Nanobody mutations against an acyl carrier protein

The target is an acyl carrier protein from Actinomycetota: MFRKIQSILAERLGKDPEEITMESLLNEDLEVDSLDLVDLSMTLEDEYGIDILEGDTGEVITVGDVIRLVLDRLLEREGEVK

The starting nanobody, numbered sequentially along its chain, is: DVQLQESGGGSVQAGGSLTLSCTASGLILSIDAVGWYRQAPGKERELIATIFFDGGTNYKDSVQGRFIITRDNTGDNTKSTVTLQMNRLKPEDTAVYYCNTLDVDDGTTTWGQGTRVTVSS

Structure prediction before any mutation:
Amino acid sequence: MFRKIQSILAERLGKDPEEITMESLLNEDLEVDSLDLVDLSMTLEDEYGIDILEGDTGEVITVGDVIRLVLDRLLEREGEVK
Amino acid sequence: DVQLQESGGGSVQAGGSLTLSCTASGLILSIDAVGWYRQAPGKERELIATIFFDGGTNYKDSVQGRFIITRDNTGDNTKSTVTLQMNRLKPEDTAVYYCNTLDVDDGTTTWGQGTRVTVSS
Repeated sequence: MFRKIQSILAERLGKDPEEITMESLLNEDLEVDSLDLVDLSMTLEDEYGIDILEGDTGEVITVGDVIRLVLDRLLEREGEVK
Repeated sequence: DVQLQESGGGSVQAGGSLTLSCTASGLILSIDAVGWYRQAPGKERELIATIFFDGGTNYKDSVQGRFIITRDNTGDNTKSTVTLQMNRLKPEDTAVYYCNTLDVDDGTTTWGQGTRVTVSS
């Protein structure tokens, strides 16, 4: 999962994927702003078939926080499948 | 092929505690997350606690502060146990409890048979 998220972030933000780590700060290191957050959320929703924008995301500061959010939403979706 | 076994269920009085375990019976090379779910009679299965690959956790509001998910991470990829400590149990916690693993890159999720928890008032 990290490698896929890394590629999505690099493409959408115009960054070198090799410079993105689990500890990278979305704002300070990757320069993600409010508009970028919405765009990334929509991209991740489409890629994984999950809901991000309608839910409580909690505190999302690092790339690792994004990955954990996606995993949590995927587990919720799996629980809805009988 | 990975199989999960839930255990530790039983009957307790309200205010009591139980510890559930989720033990993998196969080789687990990579797990992104483990979730505990519960399903009360006539209701949908709901995710109540998650532990992630890095040890982070997330809880549903109804169990936050009462339930604690932990992972035995011994560094042996063939041995993985996830535990749900349930404290201050209430009758509304009565359900069948399931664990599930998620490995997104491997495309695998695995459900166990569940363990029953009954909380009497």

All structures and binding changes here come from a model's predictions, not from measurement.

1. Q: What do A33H in CDR1 and T50N in CDR2 do to the starting template? A: Computed binding goes down, so neither is kept. H33 still touches target L71 and L75, but N50 loses threonine's hydrogen bond to target D72 and its contact with L75. The nanobody shifts, and framework Y37 loses its bond to the L75 backbone.

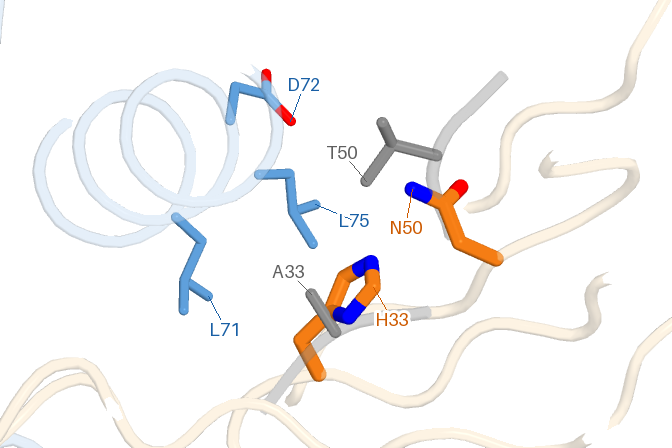
A33H and T50N beside target L71, D72 and L75, with old side chains gray, new ones orange and target residues blue. Here and below, any dashes link polar atoms that lie close in one sampled model; the text follows the consensus of the predictions, so the two can differ.

2. Q: How do L102Y and T109S in CDR3 fare? A: They are predicted to boost binding, and this mutant becomes the template. Y102 gives up leucine's contacts with target L71 and L75, keeps L74, reaches E78 and hydrogen-bonds to R77. S109 adds a hydrogen bond to target E78. Both hydroxyls plausibly suit this charged end of the helix.

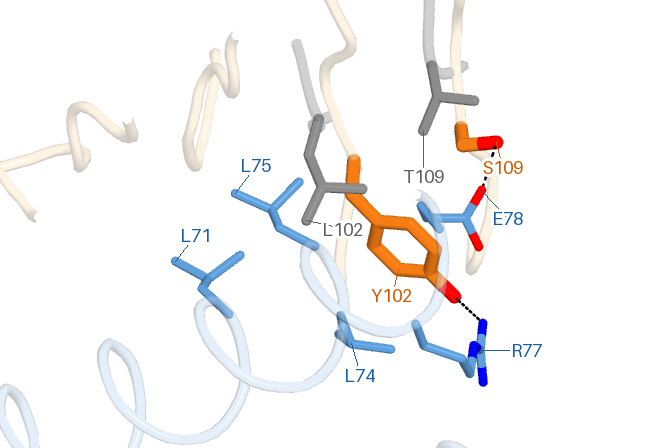
L102Y and T109S with target L74, R77 and E78.

3. Q: What follows from D54N in CDR2 with V104T in CDR3? A: Predicted binding is greatly reduced, and the template stays. The model cannot place this mutant reliably, so explanations are tentative. N54 lacks the charge that paired with target R68, and T104 brings a hydroxyl where valine nestled among target F2, I5, Y48 and L71.

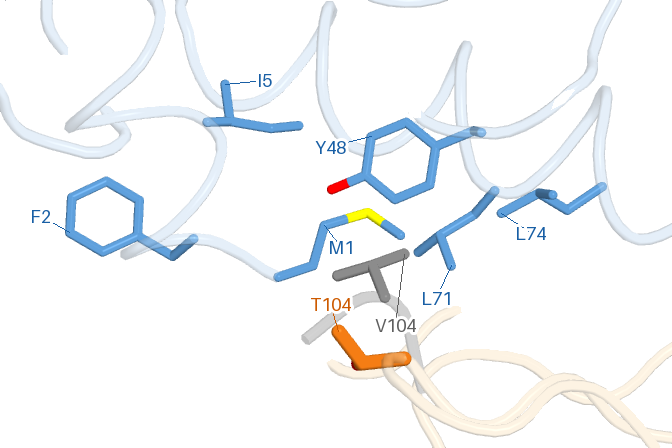
V104T with target F2, I5, Y48 and L71.

4. Q: What about F52Y and F53L in CDR2? A: The pair is computed to be unfavorable and is dropped. Y52 gains a hydrogen bond to target D72, but L53 holds none of phenylalanine's contacts with target F2, M22, I67, R68 and L71. Losing that broad ring probably outweighs the new bond.

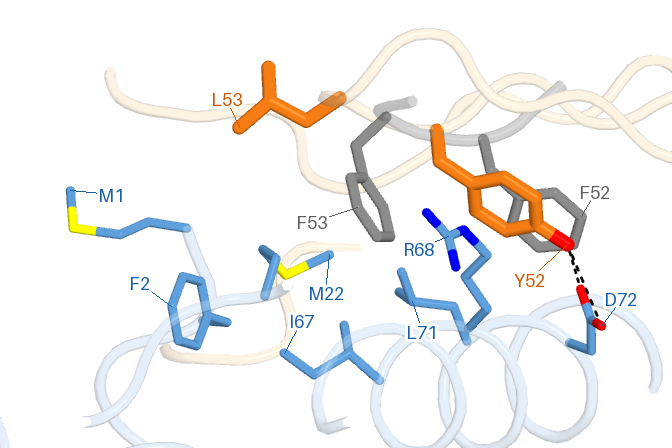
F53L and F52Y with target F2, M22, I67, R68, L71 and D72.

5. Q: How does the template respond to I31F in CDR1 and D105A in CDR3? A: Computed binding goes down, and the template stands. Neither residue at 31 engages the target steadily. The likelier cause is A105, which cannot reproduce aspartate's hydrogen bonds to the backbone of target R3 and K4 and also loses F2.

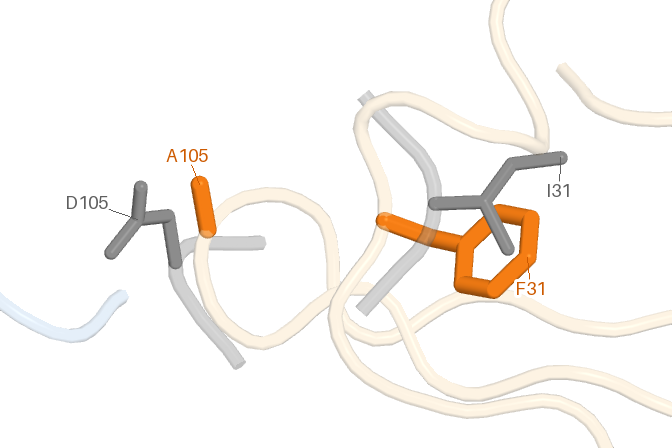
D105A and I31F, with the old binder laid onto the new pose and no target residue near enough to draw.

6. Q: What if I31F joins F53I in CDR2 and N100Q and D105S in CDR3? A: This mutant is expected to be a weaker binder and is set aside. I53 loses the ring's hydrophobic contacts, S105 loses the bonds to the target backbone, and the nanobody shifts. F31 and Q100 make little or no contact.

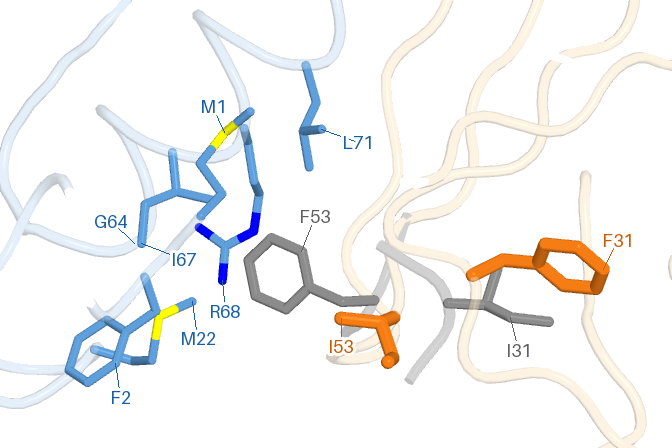
F53I and I31F with target F2, M22, I67 and L71.

7. Q: What do T50R and F52Y in CDR2 do alongside D103N and V104M in CDR3? A: Predicted binding is improved, and all four enter the template. R50 forms salt bridges with target D72 and E76, and Y52 hydrogen-bonds to D72. The longer, flexible M104 reaches target I67 and V70 while retaining I5, Y48 and L71. N103 makes no lasting contact, and no single mutation can be credited.

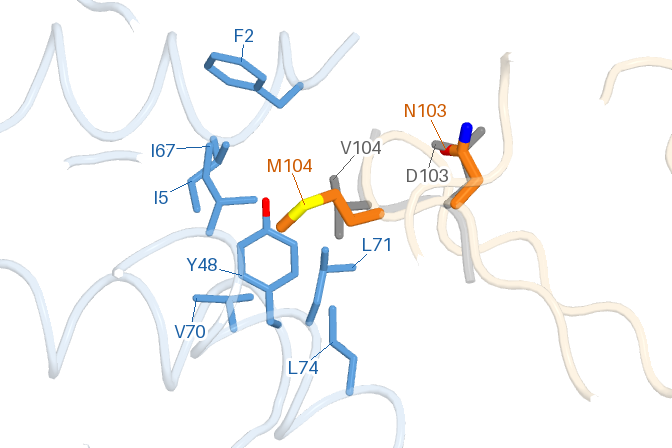
V104M and D103N with target I5, Y48, I67, V70 and L71.

8. Q: What is the effect of V34T in CDR1 with R50Y in CDR2? A: Computed binding goes up, making this the template. Y50 gives up both salt bridges but hydrogen-bonds to target D72 and lies against D72 and L75, so its ring may compensate for the lost charge. T34 has no stable target contact, though an indirect effect is possible.

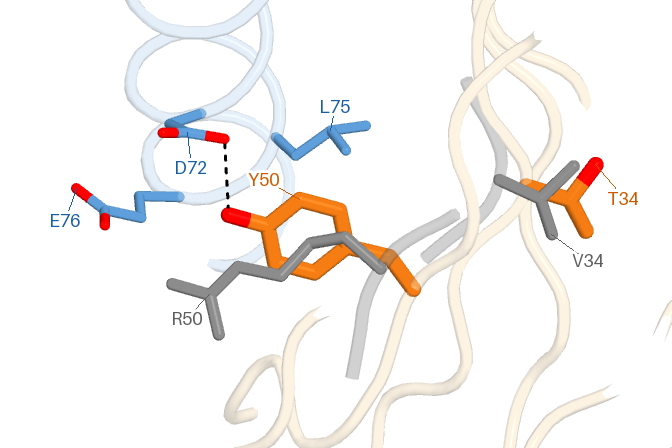
R50Y and V34T with target D72, L75 and E76.

9. Q: How do D32Y in CDR1, Y52F in CDR2, and M104P and S109Q in CDR3 fare? A: They are predicted to diminish binding sharply and are discarded. The nanobody docks differently. P104 retains only target F2 from methionine's hydrophobic cluster, and Y32 trades target F2 and L71 for M22. The hydrogen bonds from 52 and 109 to target D72 and E78 also vanish.

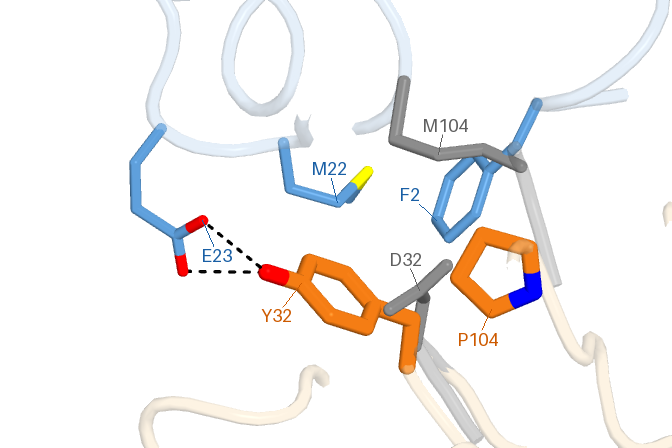
M104P and D32Y near target F2, M22 and E23, with the old binder laid onto the new pose.

10. Q: What happens with A33I in CDR1, Y50T and F53I in CDR2, and M104P in CDR3? A: Predicted binding is greatly reduced, so the template remains. I53 loses its hold, and the short, rigid P104 touches only target L71, probably leaving the hydrophobic patch poorly covered. T50 loses target D72, I33 moves from target L75 to L71, and the nanobody shifts.

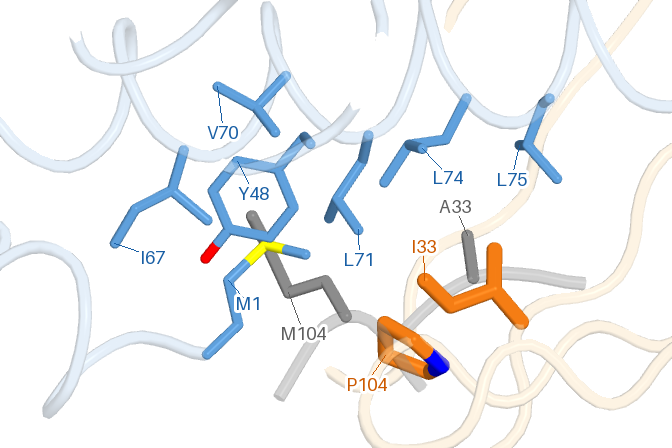
M104P and A33I with target Y48, I67, V70, L71 and L75.

11. Q: What do Y50T and Y52F in CDR2 do on their own? A: Predicted binding is essentially unchanged, and the template is retained. Both hydrogen bonds to target D72 disappear, but T50 still touches target L75 and F52 still covers target R68 and L71. Those bonds therefore look dispensable here.

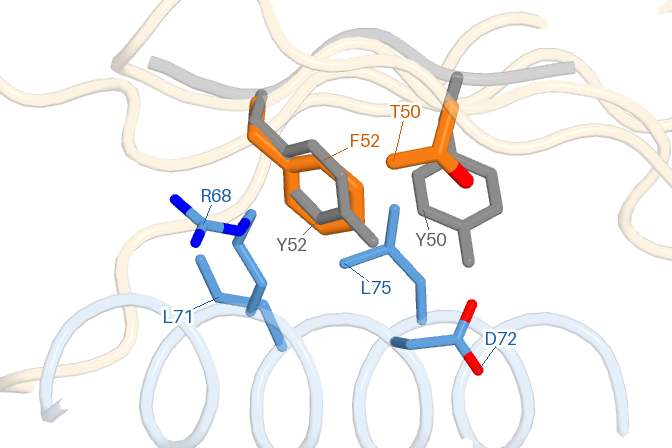
Y52F and Y50T with target R68, L71, D72 and L75.

12. Q: What about Y50F in CDR2 with Y102F in CDR3? A: The pair is computed to be unfavorable and is not kept. F50 loses the hydrogen bond to target D72, yet mutant 11 tolerated that loss. F102 keeps target L74, L75 and E78 and adds L71. The contacts do not readily explain this result.

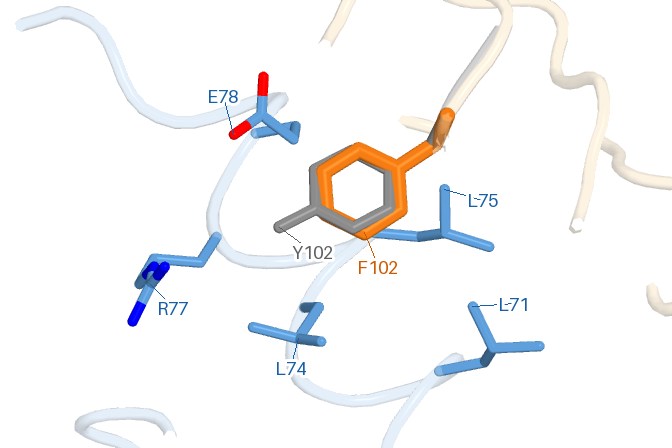
Y102F with target L71, L74, L75 and E78.

13. Q: How do Y50T, F53I and D54S in CDR2 combine with S109Q in CDR3? A: Computed binding goes down, leaving the template in place. T50 loses target D72 again, while Q109 preserves the bond to target E78. The likelier costs are I53, which reaches only target M1 and F2, and the uncharged S54, which loses the salt bridge to target R68.

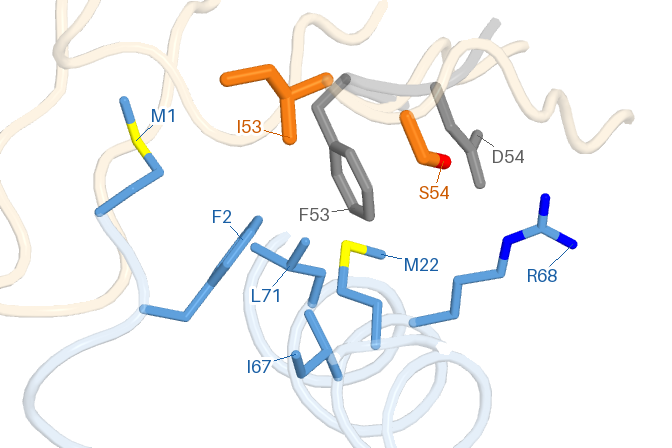
F53I and D54S with target M1, F2, M22, I67 and R68.

14. Q: What follows from Y50T in CDR2 with M104F in CDR3? A: This mutant is expected to be a weaker binder and is dropped. F104 keeps target Y48 and L71 but exchanges F2, I67 and V70 for M1, K4 and L74. Since mutant 11 tolerated T50, the rigid ring at 104 probably fits less well than methionine.

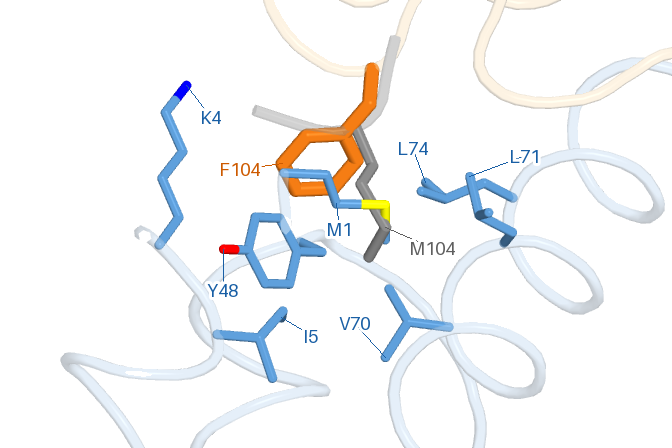
M104F with target M1, K4, Y48, V70, L71 and L74.

15. Q: What do Y52G in CDR2 and S109Y in CDR3 do? A: Computed binding falls steeply, and the template stays. G52 has no side chain to cover target R68 and L71 or bond to D72. Y109 swaps serine's hydrogen bond to target E78 for one to the L74 backbone. Since phenylalanine was tolerated at 52, the missing ring is a plausible cause.

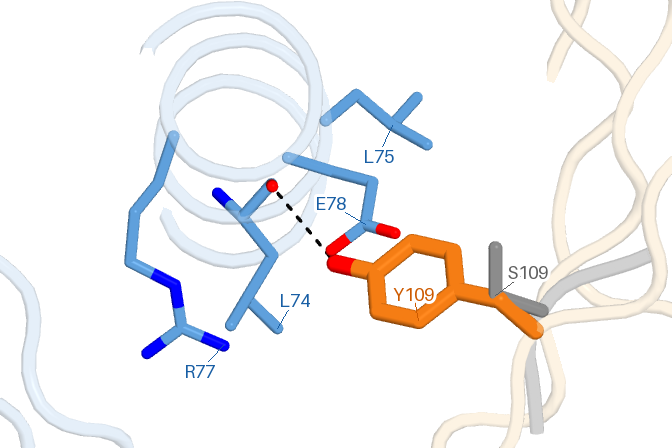
S109Y with target L74, L75, R77 and E78.

16. Q: How do F53L in CDR2 and Y102S in CDR3 fare? A: They are predicted to diminish binding, and neither is adopted. L53 again makes no steady contact. The small S102 only grazes the target's leucines, whereas tyrosine rested on L74, L75 and E78. Both mutations remove packing surface, so either could contribute.

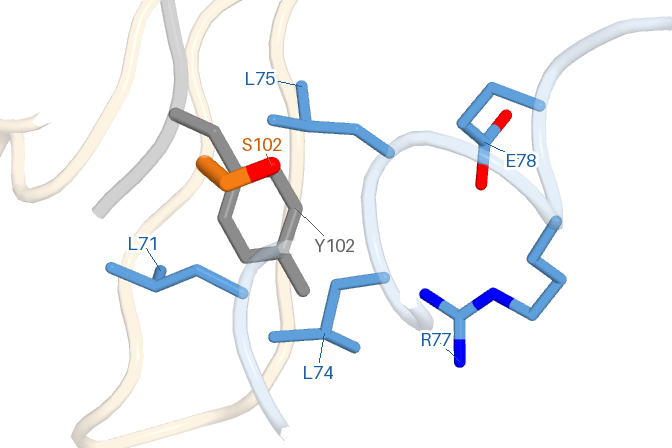
Y102S with target L71, L74, L75 and E78.

17. Q: What happens with D32Y in CDR1, F53L in CDR2, and N100R and S109D in CDR3? A: Predicted binding is greatly reduced, and the template holds. R100 gains hydrogen bonds to the backbone of target L74 and L75, but Y32 only brushes target L71 and L53 loses its contacts. D109 loses the bond to target E78, perhaps because like charges repel.

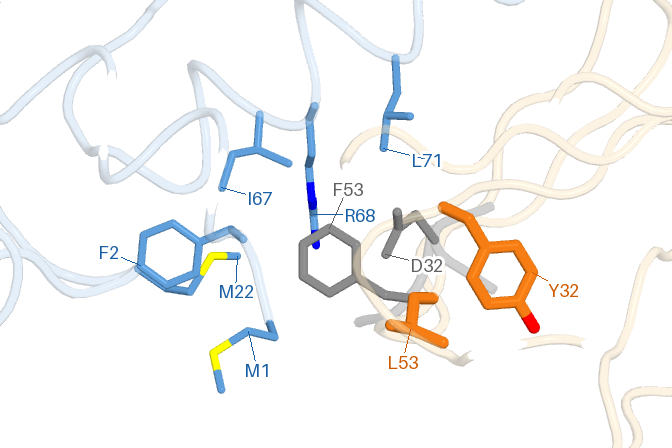
F53L and D32Y with target F2, M22, I67 and L71.

The best design is mutant 8, which carries V34T, T50Y, F52Y, L102Y, D103N, V104M and T109S. Its interface is confidently modelled, and it is expected to be a much stronger binder than the start: DVQLQESGGGSVQAGGSLTLSCTASGLILSIDATGWYRQAPGKERELIAYIYFDGGTNYKDSVQGRFIITRDNTGDNTKSTVTLQMNRLKPEDTAVYYCNTYNMDDGTSTWGQGTRVTVSS

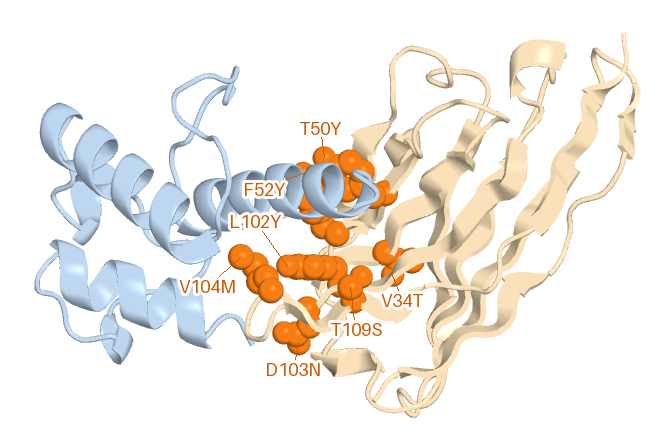
The final complex, with the target pale blue, the binder pale orange and side chains that differ from the start as orange spheres.

The predictions favor covering the hydrophobic face of the target helix from I67 to L75, together with nearby F2, M22 and Y48. On the binder, they favor phenylalanine at 53, a flexible hydrophobic methionine at 104, an aromatic ring at 52 and tyrosine at 102. Around that core, they favor D54 paired with target R68, D105 bonded to the target's N-terminal backbone, and S109 bonded to target E78. Position 50 accepts tyrosine, or threonine alongside F52, and hydrogen bonds to target D72 appear optional.

Every mutant changes several residues, so the cautions are inferences. The predictions disfavor leucine or isoleucine at 53, proline, threonine or phenylalanine at 104, glycine at 52, serine at 102, tyrosine at 32, and removing either aspartate at 54 or 105.